Mutating a minibinder against ribosome-binding factor A

The site on bacterial ribosome-binding factor A poses a problem of mixed chemistry. Nonpolar side chains lie exposed on a set of strands and a neighboring helix, with acidic and basic residues scattered among them. A binder has to cover the greasy patches without burying charges that lack a partner. The candidate here is a minibinder of 90 residues with three helices. All structures and effects on binding are computed predictions, and none has been tested by experiment.

Target sequence: MRIEKVNELISQELGRIIQEEIEFEPGVMATIMRTDTSETLENATVYISIFPEAKRGSAIGLLNEKIGDLQKLLNRRLFLRFVPKILFKIDDSVVFLSELDKTFDEIREK

Starting binder sequence: PPSDEELIELIKKELRPKLLILLDIIEGLKEILKYNDDEKQNKEFVLFIKNILVNKIYAEINSQFAVYDFSVSWEEQQKLVLEVAKEIKQ

Predicted complex (target, then binder):
Amino acid sequence: MRIEKVNELISQELGRIIQEEIEFEPGVMATIMRTDTSETLENATVYISIFPEAKRGSAIGLLNEKIGDLQKLLNRRLFLRFVPKILFKIDDSVVFLSELDKTFDEIREK
Amino acid sequence: PPSDEELIELIKKELRPKLLILLDIIEGLKEILKYNDDEKQNKEFVLFIKNILVNKIYAEINSQFAVYDFSVSWEEQQKLVLEVAKEIKQ
């Protein structure tokens, strides 16, 4: 249960930090979808969804360029004894979203 | 106090009306996007918004059920959303 709370805190606070500190190219939107913190609390993978798809590489590159600064700000905002080291990954929920679309299409046809 | 199984059933009951609202929002978005010529970008944007909305629904549900010291993993959230979506059939 502590892991799920840590995941929520990281997603919430890091999302605010990115919004305040990172300036993406015009028309680029990025949002944290979830955070997966290791059981040892040493590492946290932060999954990011980015629109449009063509800008995923540049947007994640900018986040990675700033990751040291983002980590420092996160450490200051989370009043935890030990804040996990963050890592960014692109969220790709394609399979789930495809299944949901199929199900919704079946609802509309009926 | 409710069992885990009872809490799962309550979560599914809360999901149903939220997923119906999600369905209506996405359909309305698709209608608006008909005026935009870039069909690939439209499809990407709809998926992006849908993903955000589903995660917002679960954030609300996890907050609502936090009083029971109960939450579901991200994988279980996806499973429950799919189960409820299938149950919405008339």

In the starting model, the binder's second helix lies across the target's strands, with binder Phe48 against target Met29, Thr31, Ser49, Ile50 and Phe51. The first and third helices meet the target helix that carries Phe96, Leu100, Phe104 and Ile107. Every mutation is in the binder, and each design is built on and compared with the template, meaning the best design so far.

The first design is Lys43Gln, at a second-helix position with no lasting contact with the target. It ranks level with the template and is set aside. Glutamine makes no steady contact either, so the positive charge here appears dispensable.

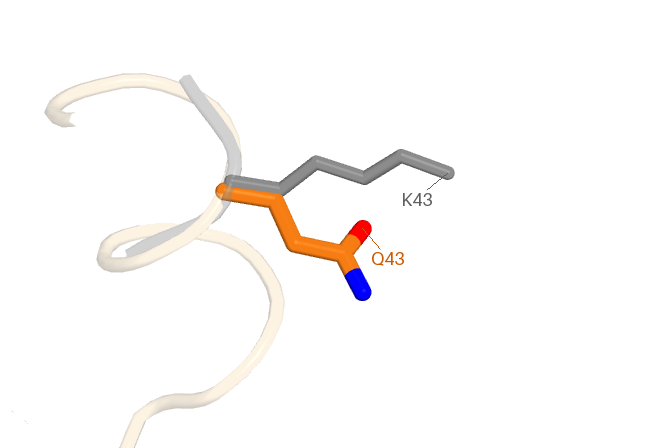
Lys43Gln, with the old side chain in gray and the new one in orange; target residues, blue in these close-ups, are too distant to be drawn here. Dashes in these pictures mark polar contacts in a single prediction; the description keeps to bonds found in a majority of the models.

Glu44Trp + Trp74Asp changes the second and third helices together. Glu44 rests on target Phe51 and Glu53 and hydrogen-bonds to the Glu53 backbone despite their like charges, while Trp74 lies against target Arg34. The design ranks far lower. The model finds no reliable placement for the binder, so the new contacts cannot be read. Extra bulk at 44 or loss of the indole beside Arg34 could be responsible, but the pair does not separate them.

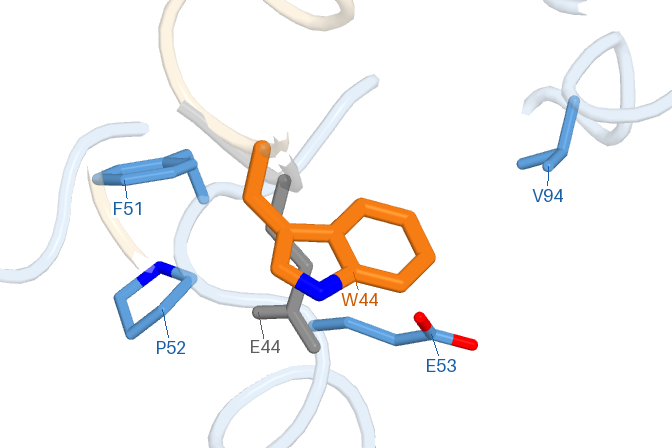
Glu44Trp beside target Phe51, Pro52, Glu53 and Val94.

Phe48His replaces the ring that covers the target's strands from Met29 and Thr31 across to Phe51. This ranks lower. Histidine keeps most of those neighbors and hydrogen-bonds to target Ser49, but loses Thr31. Elsewhere, binder Ile52 reaches target Met33 and binder Ser71 bonds to target Glu4. A smaller, more polar ring probably covers this largely nonpolar patch less well, and the added hydrogen bonds do not compensate.

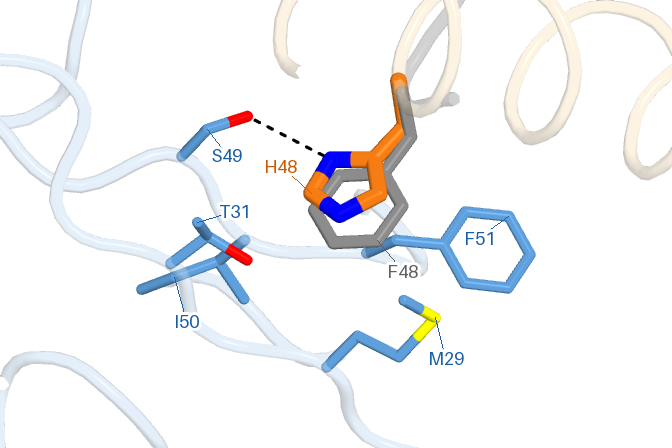
Phe48His with target Met29, Thr31, Ser49, Ile50 and Phe51.

Lys86Glu reverses a charge on the third helix, where the lysine only grazes target Thr103. The design ranks higher and becomes the template. Glutamate is just as peripheral, but binder Asn55 gains a hydrogen bond to the target's Met33 backbone, and binder Lys89 settles against Thr103. The benefit may be indirect, perhaps through a helix-stabilizing attraction between Glu86 and Lys89.

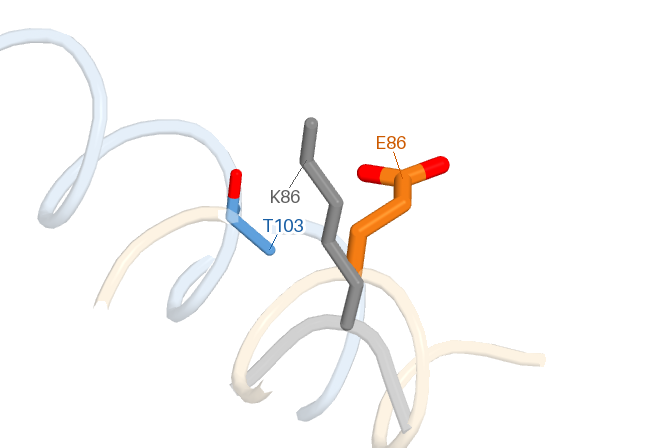
Lys86Glu near target Thr103.

In Leu22Met + Ala85Val, the original leucine touches target Phe104 and the alanine touches target Thr103. The pair ranks lower and is dropped. Met22 still meets Phe104, and Val85 spreads onto target Leu100 and Phe104 as well as Thr103. However, binder Lys50 and Val81 both lose Leu100, and the new Asn55 hydrogen bond disappears. The branched valine may wedge the helices apart, although the methionine could share the blame.

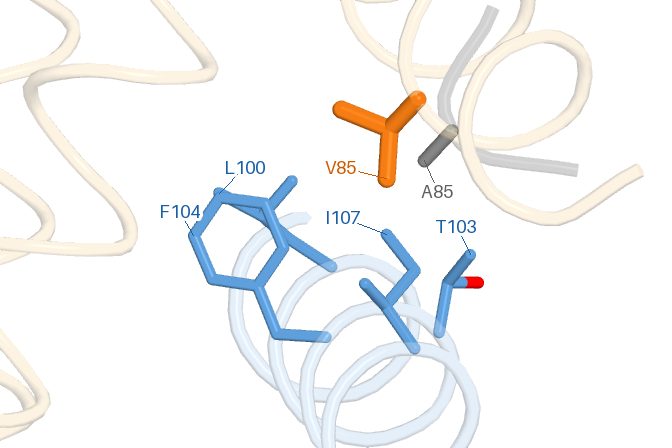
Ala85Val with target Leu100, Thr103, Phe104 and Ile107.

Ile88Trp enlarges a third-helix residue that sits against target Ile107. The result ranks below the template. Tryptophan reaches both Phe104 and Ile107, and binder Glu44 picks up target Glu53, but binder Leu23 loses target Ile107 and Arg108, and binder Lys50 loses Leu100. The large ring seems to win its contacts by displacing a neighbor that already fits.

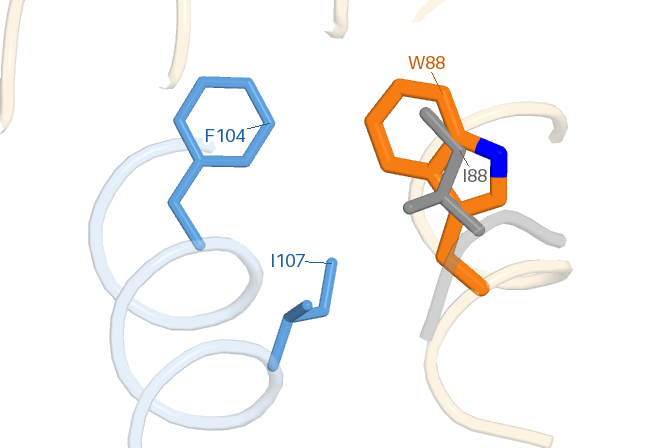
Ile88Trp against target Phe104 and Ile107.

Ser3Thr adds a methyl group near the binder's amino terminus, where the serine has no steady partner on the target. The ranking is essentially unchanged, and serine stays. Threonine is likewise outside the interface.

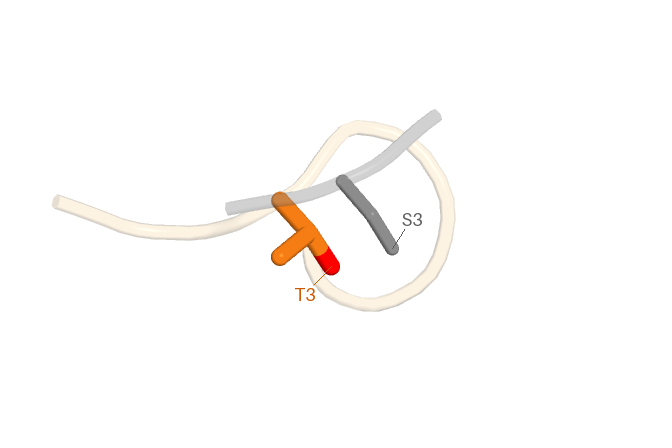
Ser3Thr, with no target residue near enough to show.

Phe45Leu removes an aromatic ring that touches target Met29 and Phe51. It ranks about even, so the template stands. Leucine holds Phe51 but gives up Met29, and the salt bridge between binder Glu27 and target Arg108 also lapses. Neither interaction appears decisive, and position 45 evidently tolerates a smaller nonpolar group.

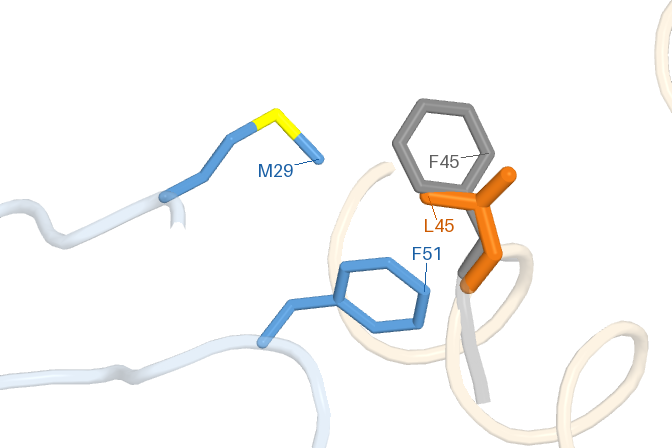
Phe45Leu beside target Met29 and Phe51.

Next is Ser71His + Gln77Phe. In the template, Ser71 hydrogen-bonds from a loop to target Glu4, while Gln77 on the third helix has no regular target contact. This design ranks far higher, and both mutations are carried forward. His71 keeps the bond to Glu4, and Phe77 stays clear of the target. The shifts occur elsewhere: binder Asn55 trades its bond to the Met33 backbone for one to target Arg34, and binder Tyr58 comes to lie against Arg34. Binder Phe48 slips off target Thr31, and binder Lys50 off target Leu100. The pair may reseat the binder around Arg34, but the contacts do not fully explain so large a gain, and neither mutation can be credited alone.

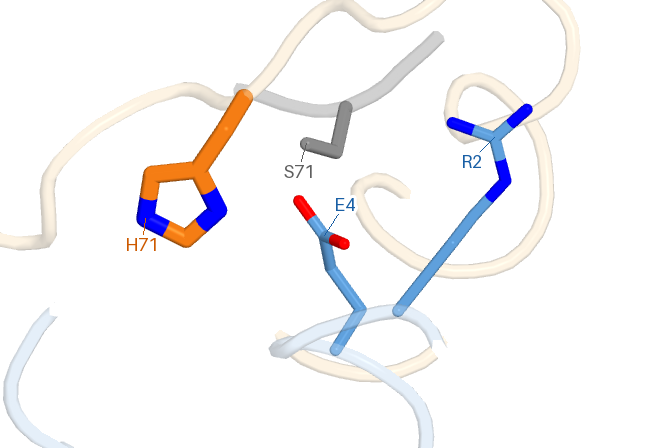
Ser71His with target Arg2 and Glu4.

Lys50Met takes the charge off a second-helix residue that now touches target Leu97 and forms a salt bridge with target Asp101. It ranks higher, giving a new template. Methionine contacts target Leu97, Leu100, Asp101 and Phe104, and binder Leu47 also comes against Asp101. A flexible, uncharged chain probably suits this mostly nonpolar helix face, where burying hydrophobic surface can be worth more than a salt bridge.

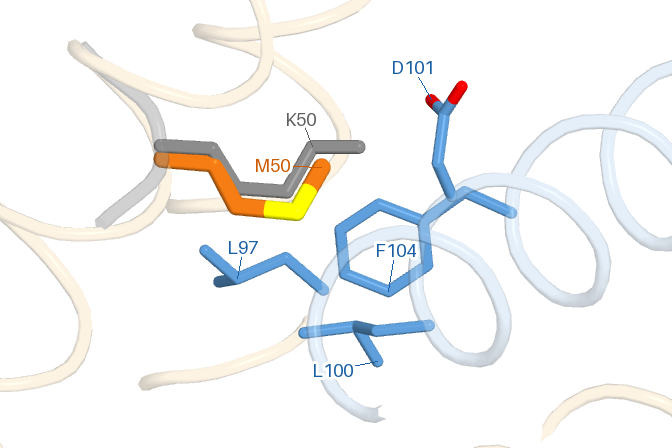
Lys50Met among target Leu97, Leu100, Asp101 and Phe104.

Gln41Ile + Val67Lys alters a glutamine resting on target Phe51 and a loop valine that brushes target Arg2. The ranking holds steady, and neither is kept. Ile41 stays on Phe51, while Lys67 finds no stable partner. Binder Glu44 gains target Glu53 as binder Leu23 loses target Ile107, with no evident net effect.

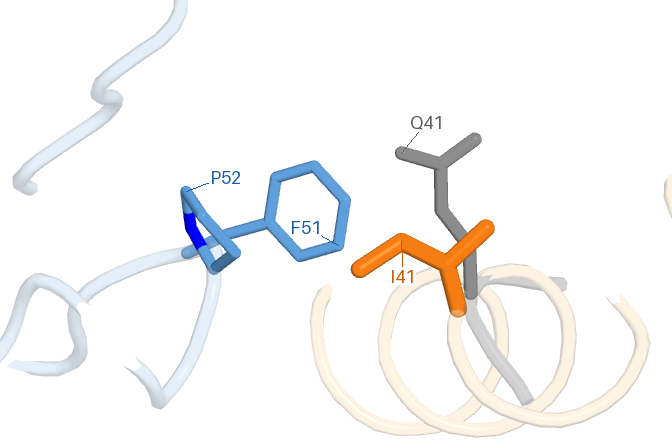
Gln41Ile near target Phe51 and Pro52.

With Ile52Leu + Gln90Thr, the residues replaced are an isoleucine on target Thr31 and Met33 and a terminal glutamine just within reach of target Lys110. This ranks alongside the template, which is retained. Leu52 keeps only Met33, and Thr90 remains marginal. As at binder position 48, contact with Thr31 seems not to be essential in itself.

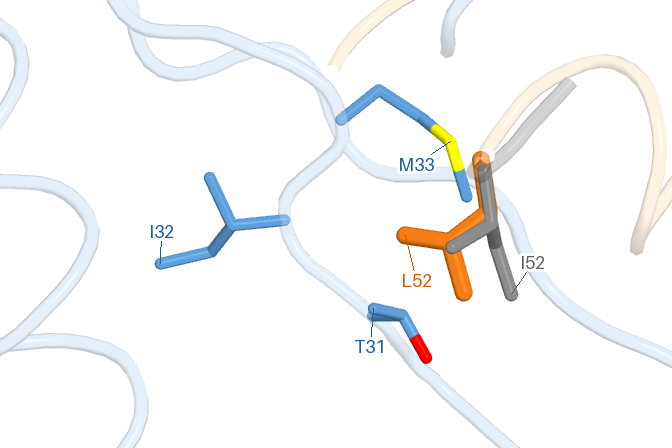
Ile52Leu with target Thr31, Ile32 and Met33.

Leu19Val + Gln41Trp combines a first-helix position that skims target Phe104 with another substitution of the glutamine on target Phe51. It ranks neither higher nor lower and is not adopted. Val19 makes firmer contact with Phe104, Trp41 lies on Phe51, and binder Glu44 again meets target Glu53. Glutamine, isoleucine and tryptophan all reach Phe51, suggesting a permissive edge, though both replacements come paired with another mutation.

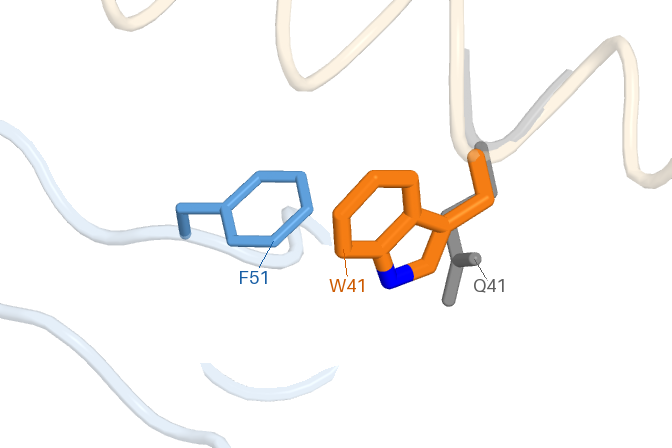
Gln41Trp against target Phe51.

Glu44Asn shortens and neutralizes the residue that touches target Phe51 and bonds to the backbone of the like-charged Glu53. The design ranks much the same, and glutamate remains. Asparagine hardly reaches either residue, and binder Gln41 loses Phe51 too. Relief of repulsion may offset the lost contacts. This also suggests that losing the glutamate does not by itself account for the Glu44Trp + Trp74Asp result.

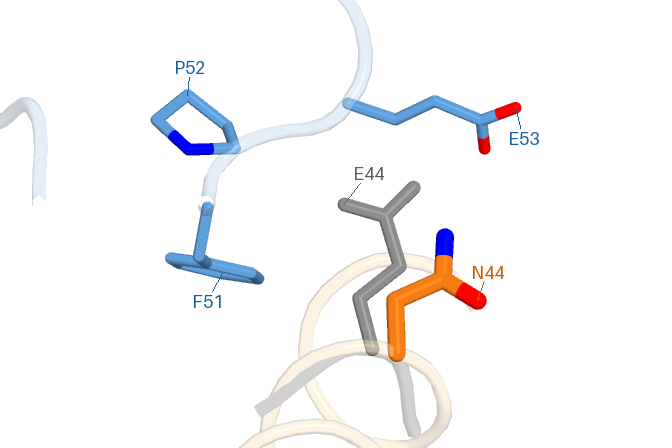
Glu44Asn near target Phe51, Pro52 and Glu53.

Phe70Met changes a loop residue in only glancing contact with target Glu4. There is no real movement in rank, so the template is unchanged. Methionine has no steady target contact, and the ring apparently contributes little to the interface.

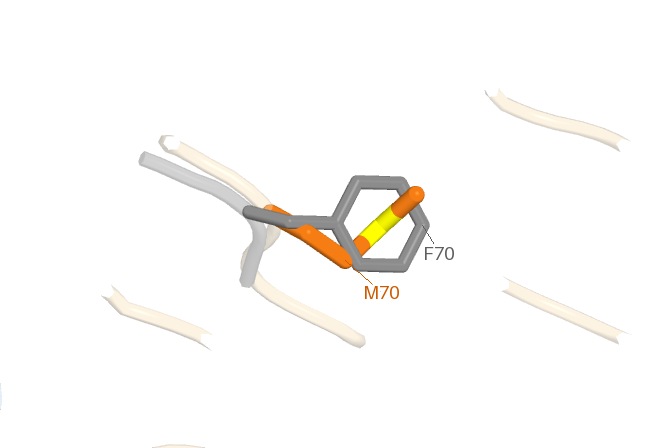
Phe70Met, with no target residue close enough to appear.

Gln90Asn trims the binder's terminal residue, which lightly touches target Lys110. It too ranks on a par with the template and is left out. Asparagine loses that faint contact, consistent with a chain end that has little influence.

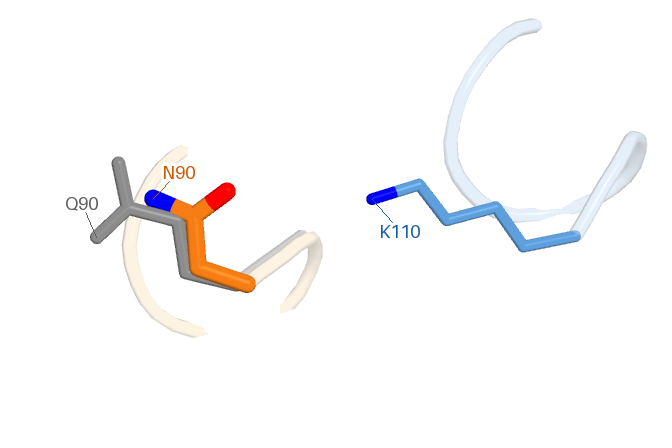
Gln90Asn near target Lys110.

The best design overall carries Lys50Met + Ser71His + Gln77Phe + Lys86Glu. It ranks far higher than the starting binder, and its interface is predicted with confidence.

Final binder sequence: PPSDEELIELIKKELRPKLLILLDIIEGLKEILKYNDDEKQNKEFVLFIMNILVNKIYAEINSQFAVYDFHVSWEEFQKLVLEVAEEIKQ

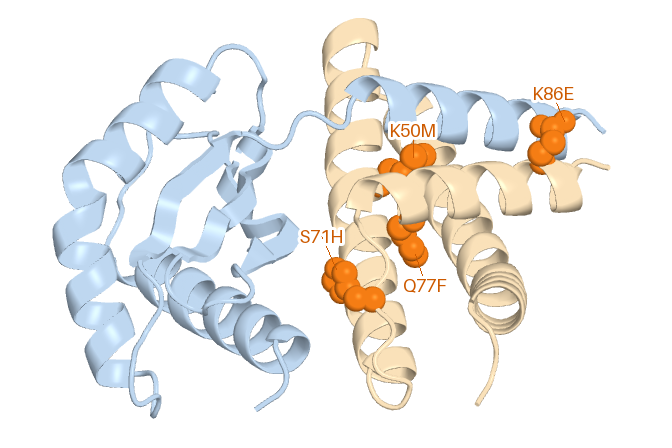
The whole final complex, with the target in pale blue, the binder in pale orange and the side chains that differ from the start as orange spheres.

The predictions favor a binder that covers both nonpolar surfaces of this target. Over the strands, binder position 48 prefers phenylalanine to histidine, supported by nonpolar residues at 45 and 52. Against the target helix, position 50 prefers methionine to lysine, while binder Leu22, Leu23, Val81, Leu82, Ala85 and Ile88 cover the stretch from target Phe96 to Ile107. Target Asp101 still has a charged partner in the final model, binder Lys30.

Around this core, the favored arrangement has binder Asn51 bonding to target Asp91, binder Asn55, Tyr58 and Trp74 gathered at target Arg34, and binder His71 bonding to target Glu4. His71 is best kept together with Phe77, and Glu86 is favored despite scarcely meeting the target. Binder positions 3, 41, 43, 70 and 90 look tolerant of the changes tried. The models argue against a more polar ring at 48, tryptophan at 88, and the combinations Leu22Met + Ala85Val and Glu44Trp + Trp74Asp. Added bulk that touches more of the target is not expected to improve binding when it costs neighboring residues their contacts.